The target is a DUF4160 domain-containing protein from Flavobacteriaceae.

Target sequence: MPTLLKKNGFRYFFYSNEHLPKHIHVEGKGGEAKIELDSLTLINAFNLKKKDLTVIIKTVTNQRFFFIRKWDEFYSI

Starting antibody Fv, with heavy and light chains each numbered sequentially: VH: QVQLQQPGAELVKPGASVKLSCKASGYTFTDDLMHWVKQRPGRGLEWIGRINPGNGIIKYNEKFKSKATLTVDKPSSTAYMQLSSLTSEDSAVYYCARPASYENFYFHYWGQGTTLTVSS VL: QAVVTQESALTTSPGETVTLTCRSSTGAVGSNYDPNWVQEKPDHLFTGLIGGNNERMPGVPARFSGSLIGDKAALTITGAQTEDEAIYFCALYHNALDVFGGGTKLTVL

Structure prediction before any mutation:
């Protein structure tokens, strides 16, 4: 379960077993989110303030290709 | 001081195989990927593939999938690339390259290259 | 597989600003590819310059910057120096593959 990034009180990580589509898990401040990497679609979110979700989406957008590359490396496409 | 040490030259005959080495030092070998790159004069660079020494996962450029075999030896911190059924088209300089430890720096450290000459 | 195209050669002078470009045959770079830039000096001395998200690698002079211009990746040298004479390669990442361009020979006269 690699943590790829920690920023603004959130960690961005993969679980050990994941299925397509490529996505990133986010956890912090008592909440969580899951974002699809190709479309940047928010798959779900729980217990996050609107302002925090905005920061999360901006971070994932800025690091999209980094997370995609790490997905490819971790899950051996 | 990350260093990737490659032999300077190899001379081989057509039809043979060769195993090119890349000895890593200055970091934990299993922590980062190793890329292999081919350079011919006037032809730019061609990415051959990458290997993760930590888990053994490999990705090949499809063009090289039947030509190259990537392996590692963890105890000696050495990456290898075997090239099979050699022809004159395989004469080139071959580099190993490694990313920086963090973020998006995928070709940061380079070996000096091995010049492979395939000649009768 | 994508073909990555760069200018074969460019000439500039010390103090000038020069921009090198990198195009993919299969789509706009900013939408589909993560560009990286490397420099080759004699003899086979490679140095990484710009990583993904146009991030300058540590130790690389501030005159080097990466950007997207239209559907291409771009490397700009603001105030070129004679030591910047080199071959510059871009690499584009897509679908778990890296694809290098043919390289741009930059001459600084």
């Amino acid at each position: 379960m690699p943590t790829l990034l920690k920023k603004n009180g959130f960690r961005y990580f993969f679980y050990s077993n994941e299925h397509l589509p490529k996505h990133i898990h986010v956890e912090g401040k008592g909440g969580e989110a899951k974002i699809e990497l190709d479309s940047l679609t928010l798959i779900n979110a729980f217990n996050l303030k609107k302002k925090d979700l905005t920061v999360i989406i901006k971070t994932v957008t800025n690091q999209r290709f980094f997370f995609i590359r790490k997905w490819d490396e971790f899950y051996s496409i | 001081q990350v260093q990737l040490q490659q032999p300077g030259a190899e001379l081989v005959k057509p039809g043979a195989s060769v195993k090119l080495s890349c000895k890593a030092s200055g970091y934990t070998f299993t922590d980062d990927l190793m890329h292999w790159v081919k350079q011919r004069p006037g032809r730019g660079l061609e990415w051959i593939g990458r290997i993760n020494p930590g888990n053994g996962i490999i990705k090949y450029n499809e063009k090289f999938k039947s030509k190259a075999t990537l392996t590692v030896d963890k105890p000696s911190s050495t990456a290898y690339m075997q090239l099979s059924s050699l022809t004159s088209e395989d004469s080139a300089v071959y580099y190993c390259a490694r990313p920086a430890s963090y973020e998006n720096f995928y070709f940061h450290y380079w070996g000096q290259g091995t010049t492979l000459t395939v000649s009768s | 597989q994508a073909v990555v195209t760069q200018e074969s050669a460019l000439t500039t002078s010390p103090g000038e600003t020069v921009t090198l470009t990198c195009r993919s045959s299969t789509g706009a770079v900013g939408s589909n590819y993560d560009p990286n830039w490397v420099q080759e000096k004699p003899d086979h001395l490679f140095t990484g310059l710009i990583g993904g998200n146009n991030e300058r690698m540590p130790g690389v002079p501030a005159r080097f910057s990466g950007s997207l211009i239209g559907d291409k990746a771009a490397l700009t040298i603001t105030g070129a120096q004679t030591e910047d004479e080199a071959i510059y390669f871009c690499a584009l990442y897509h679908n778990a593959l890296d694809v290098f361009g043919g390289g741009t020979k930059l001459t600084v006269l």

All structures and effects described here come from computational predictions assessed at the binding interface, and none has been measured.

The first candidate carries light G30A, and its affinity for the target is estimated to be lower than that of the running best, here the starting design. Light G30, in CDR-L1, only grazes target F65. With alanine there, the complex cannot be modelled with confidence. The added methyl group may crowd the site, or the loop may need the backbone freedom of glycine. The glycine stays.

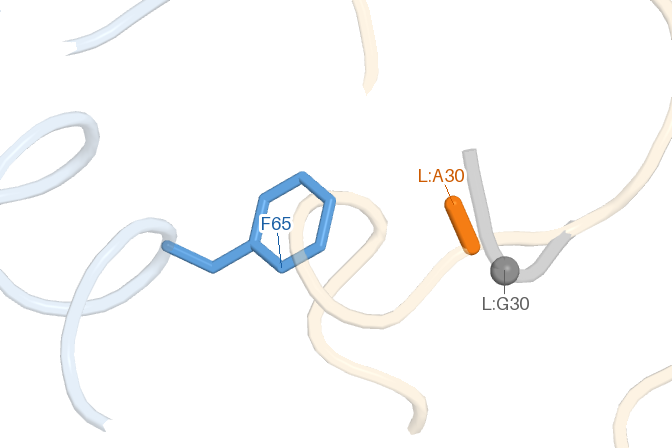
Light G30A near target F65, with the variant laid onto the earlier pose, the old residue gray, the new side chain orange and target residues blue. The close-ups each come from a single predicted structure, whose polar contacts are dashed; the text follows the consensus of the predictions, so the two can differ.

Following heavy Y106H and light Y93K together, the binder is predicted to bind more weakly. Heavy Y106 in CDR-H3 and light Y93 in CDR-L3 both lie against target R69, and light Y93 also forms a hydrogen bond with target D72. The candidate has no reliable pose. Shrinking one ring and trading the other for a positive charge could leave the arginine poorly accommodated, but the two effects cannot be separated. Neither mutation is kept.

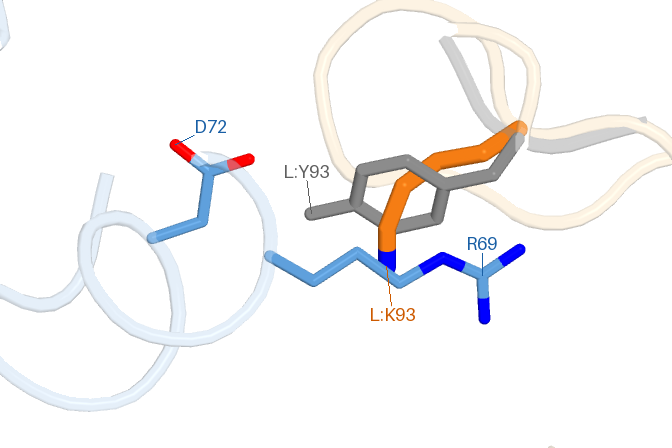
Light Y93K with target R69 and D72, the variant superimposed on the earlier pose.

With heavy Y106R in place, the binder is expected to hold the target more loosely. The tyrosine rests against target R69, whereas the arginine variant yields no trustworthy arrangement. Repulsion between neighbouring positive charges is a plausible cause, and the starting design remains the running best.

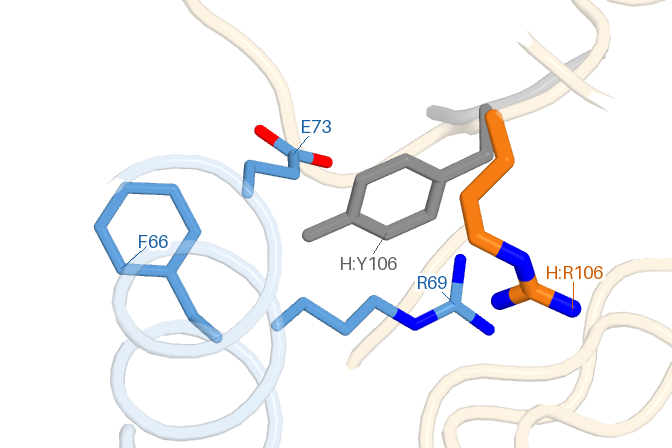
Heavy Y106R overlaid on the earlier pose, with target F66, R69 and E73.

Heavy Y106T is worth a look, because it leaves predicted binding about where it was. Threonine preserves the tyrosine's contact with target R69 and adds a hydrogen bond to it. The position therefore seems not to require a ring, and a small, neutral hydroxyl-bearing side chain can serve. With no clear gain, the tyrosine is retained.

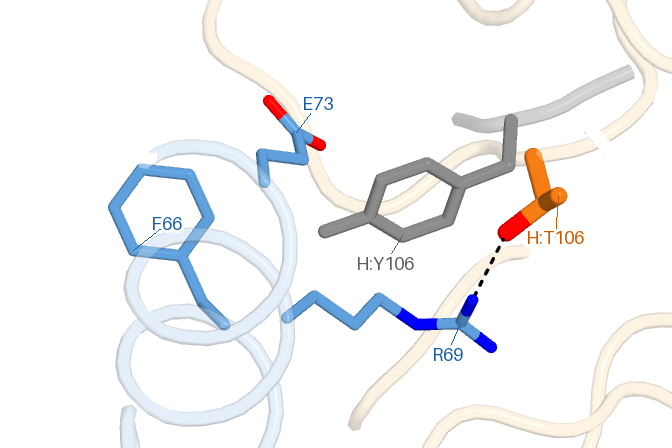
Heavy Y106T among target F66, R69 and E73.

The heavy Y102F variant's affinity is estimated to be far higher than that of the running best. The tyrosine at this CDR-H3 position makes no steady contact with the target. Phenylalanine nestles against target L4, F66, K70 and F74, and a backbone hydrogen bond links it to K70. A leucine, two aromatic rings and the hydrocarbon stem of a lysine make a largely nonpolar site, where burying the tyrosine hydroxyl would probably be costly.

The surrounding contacts shift too. Heavy F105 gains contact with target F65 and F66, and heavy I57 moves from target S76 to F74, while heavy N104 leaves F66 and heavy Y106 eases away from R69. This candidate becomes the running best.

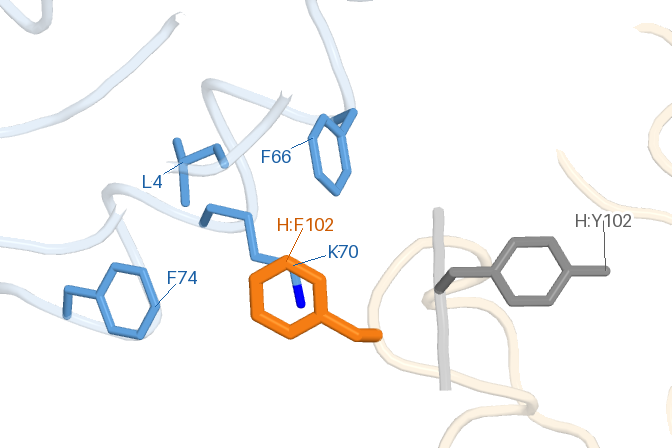
Heavy Y102F with target L4, F66, K70 and F74.

After light Y93F, the binder is predicted to bind much more weakly. The tyrosine leans on target R69 and hydrogen-bonds to target D72, and its replacement leaves the pose uncertain. Phenylalanine keeps the ring but lacks the hydroxyl, which suggests that the bond to D72 matters. The same chemical change thus has opposite effects at heavy 102 and light 93, probably because only the latter hydroxyl has a polar partner. The mutation is dropped.

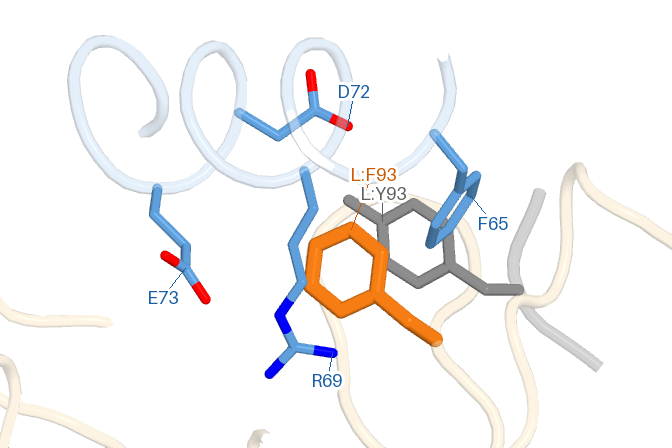
Light Y93F with target F65, R69, D72 and E73.

When heavy Y106F and light Y93Q are combined, the modelled binder holds the target far more loosely. Heavy Y106 is by now only brushing target R69, while light Y93 engages both R69 and D72. No dependable pose emerges for the pair. Glutamine can donate a hydrogen bond but lacks the reach and flat ring of tyrosine, making the light-chain change a likely suspect, although this candidate cannot isolate it. Both are set aside.

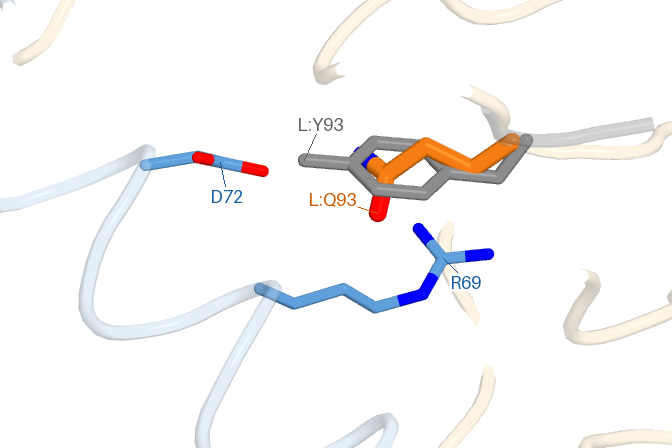
Light Y93Q placed on the earlier pose, with target R69 and D72.

Light Y93R merits a look, because it severely impairs predicted binding. Arginine could in principle pair with target D72, the tyrosine's hydrogen-bond partner, but it would also bring a positive charge to where the ring meets target R69. The model finds no convincing pose, so this explanation remains an inference. The running best is unchanged.

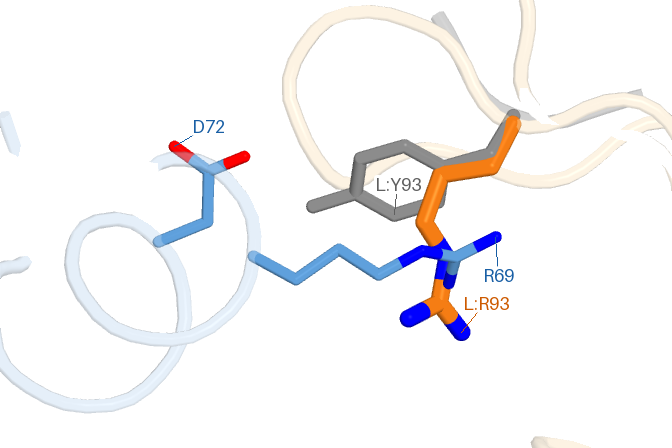
Light Y93R superimposed on the earlier pose, beside target R69 and D72.

The light Y93D variant's affinity is estimated to be far lower than that of the running best. Again the tyrosine's contacts with target R69 and D72 give way to an uncertain pose. Aspartate might attract R69, but it is short and would repel D72. Taken together, the substitutions suggest that this position needs both a ring for the arginine and a neutral donor for the aspartate. Tyrosine supplies both and stays.

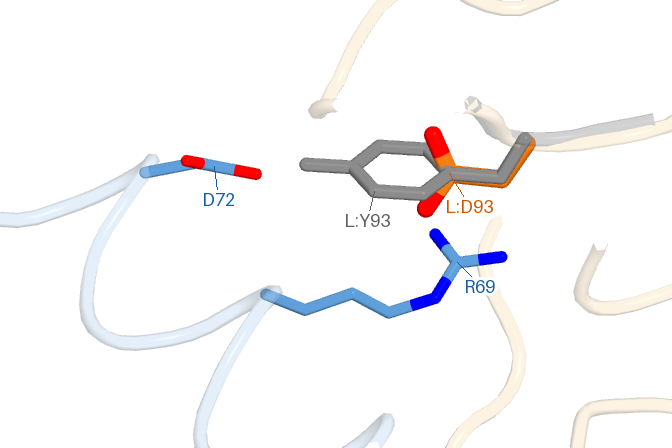
Light Y93D overlaid on the earlier pose, with target R69 and D72.

Following heavy D32Q, the binder is expected to bind about as strongly as before. Neither aspartate nor glutamine at this CDR-H1 position makes a lasting contact with the target, so removing the charge presumably matters little. Heavy I57 regains contact with target S76 without evident benefit, and the mutation is not carried forward.

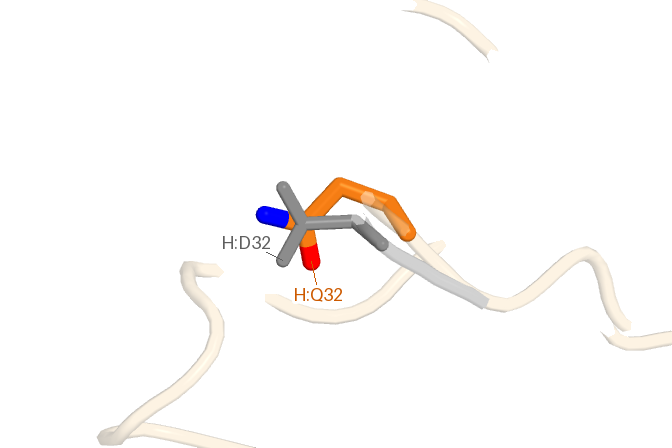
Heavy D32Q, with no target residue close enough to be drawn.

With heavy F105T in place, the binder is predicted to grip the target more tightly. The phenylalanine in CDR-H3 lies against target F65, F66 and R69. Threonine gives up F65, keeps the other two and adds K70. Meanwhile heavy Y106 settles back against target R69 and heavy I57 touches S76, though heavy F102 loses F66. A compact side chain may let the loop sit more comfortably along the target helix than a bulky ring does. This candidate becomes the running best.

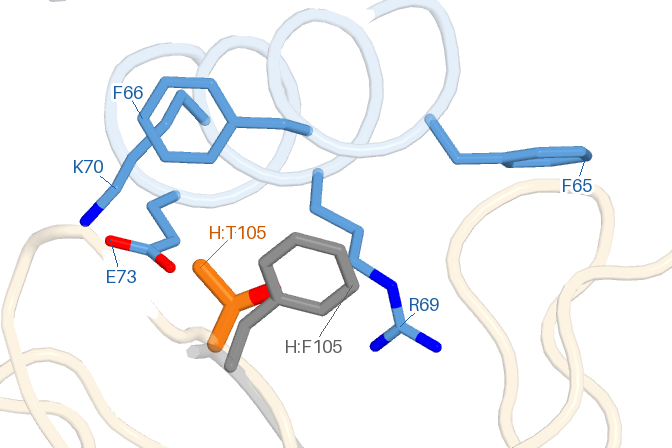
Heavy F105T with target F65, F66, R69, K70 and E73.

Heavy E103F is worth examining, because it impairs predicted binding. The glutamate in CDR-H3 makes only glancing contact with target F66, and the phenylalanine merely skims L4 and F66. A large nonpolar group that finds no snug seat may offer little in return for the lost charge, though these faint contacts do not fully explain the decline. The running best keeps its glutamate.

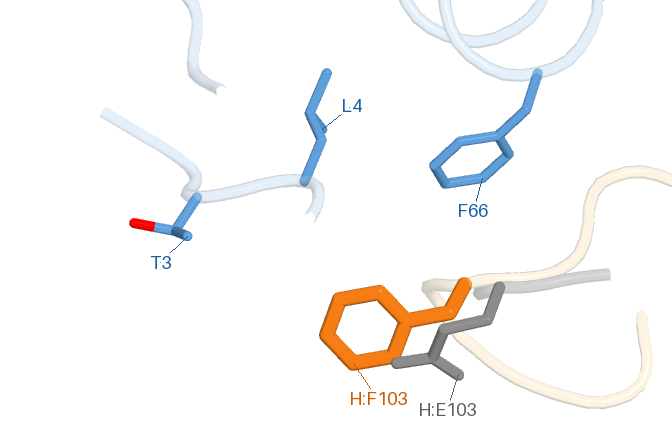
Heavy E103F near target T3, L4 and F66.

The light S31E variant's affinity is estimated to be much lower than that of the running best. Light S31, in CDR-L1, is joined to target R64 by a backbone hydrogen bond. Glutamate might seem a natural partner for that arginine, yet it makes no steady target contact. Heavy T105 loses target K70, light N32 replaces light D34 against F65, and the hydrogen bond from heavy N55 moves from the backbone of E73 to that of F74. A salt bridge gained between light D98 and target R69 does not compensate. The larger, charged side chain appears to disturb the fit, and serine is retained.

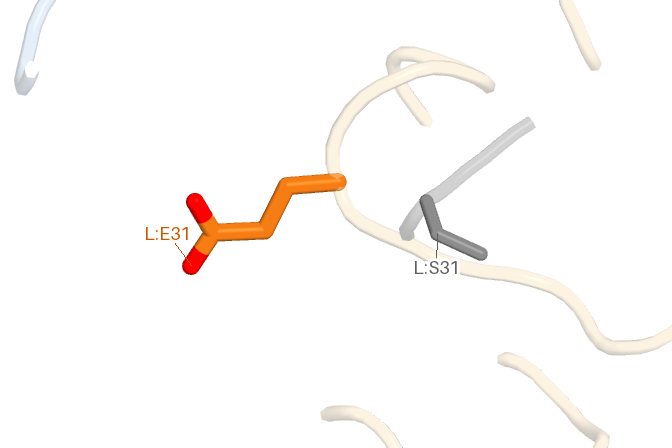
Light S31E, with the old binder laid onto the new pose and no target residue near enough to be drawn.

After light D34L, the binder is computed to bind far more weakly. This CDR-L1 aspartate touches target F65 and forms a salt bridge with R69. Leucine contacts both but cannot balance the charge, and the positive heavy R50 now lies close to R69. Heavy N52 and N55 lose their hydrogen bonds to the backbone of target E73, and heavy I57 loses F74. New contacts from heavy N104 to F66 and light N32 to F65 seem a poor exchange for the ion pair and these bonds. The aspartate stays.

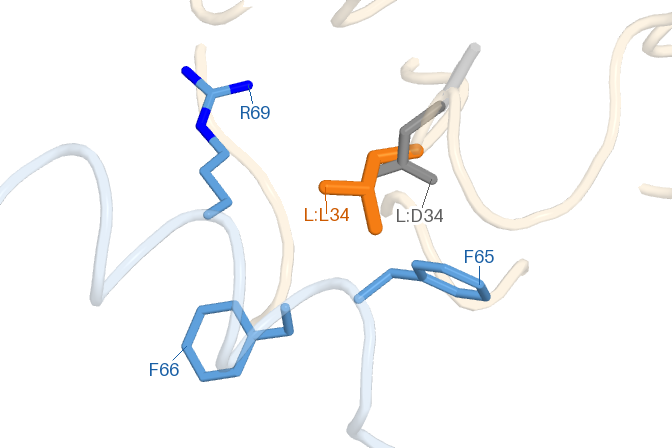
Light D34L with target F65, F66 and R69, the old binder laid onto the new pose.

With heavy L33V and heavy E103F introduced together, the binder is predicted to hold the target more tightly. Valine in CDR-H1 keeps the leucine's contact with target E73, while heavy F103 now sits properly against target L4, where the glutamate only brushed F66. Light D34 adds a backbone hydrogen bond with target R69, heavy N55 switches from the backbone of E73 to that of F74, and heavy I57 lets go of F74 and Y75.

Heavy E103F alone was unfavourable on the same background, so adding L33V reverses its outcome. The shorter valine may allow a small shift that seats the ring, but L33V is not tested alone, and how much the ring itself contributes is unknown. Both mutations are kept.

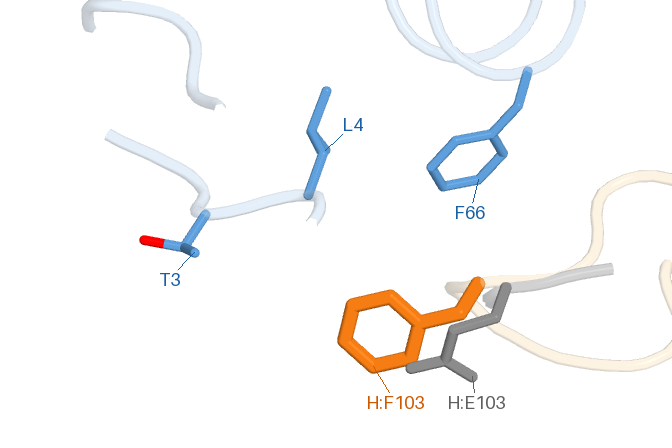
Heavy E103F in the candidate that also carries heavy L33V, with target T3, L4 and F66.

This candidate is the best overall, carrying heavy L33V, Y102F, E103F and F105T with an unchanged light chain. Its interface is modelled with confidence, and it is predicted to bind far better than the starting design.

Final sequence: VH: QVQLQQPGAELVKPGASVKLSCKASGYTFTDDVMHWVKQRPGRGLEWIGRINPGNGIIKYNEKFKSKATLTVDKPSSTAYMQLSSLTSEDSAVYYCARPASFFNTYFHYWGQGTTLTVSS VL: QAVVTQESALTTSPGETVTLTCRSSTGAVGSNYDPNWVQEKPDHLFTGLIGGNNERMPGVPARFSGSLIGDKAALTITGAQTEDEAIYFCALYHNALDVFGGGTKLTVL

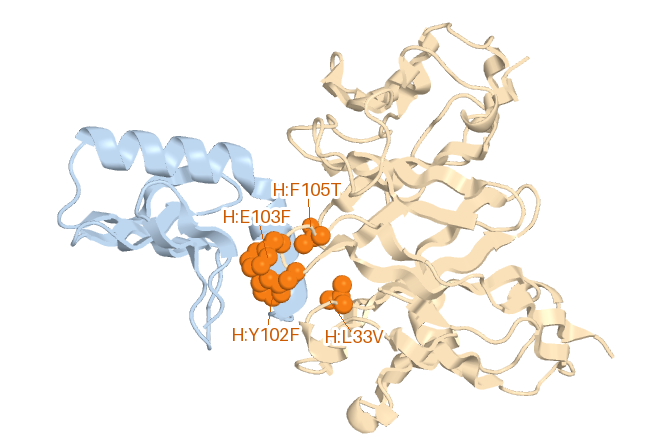
The whole final complex, with the target pale blue, the binder pale orange and the side chains that differ from the start as orange spheres.

For this target, the predictions favor a binder that pairs nonpolar packing with well-placed polar groups. The patch formed by target L4, K70 and F74 suits phenylalanine at heavy 102, and a compact threonine at heavy 105 fits against F66, R69 and K70. A second phenylalanine at heavy 103 is favored only in company with valine at heavy 33. Target R69 and D72 call for a negative charge at light 34 and a tyrosine at light 93, while heavy 106 accommodates tyrosine or, on the starting background, threonine. Heavy R50, N52 and N55 complete the modelled interface with hydrogen bonds to the target backbone from D72 to F74. The predictions argue against new positive charges beside target R69, removing its salt bridge to light D34, replacing light Y93, or swapping the small light G30 and S31 for the larger residues tried.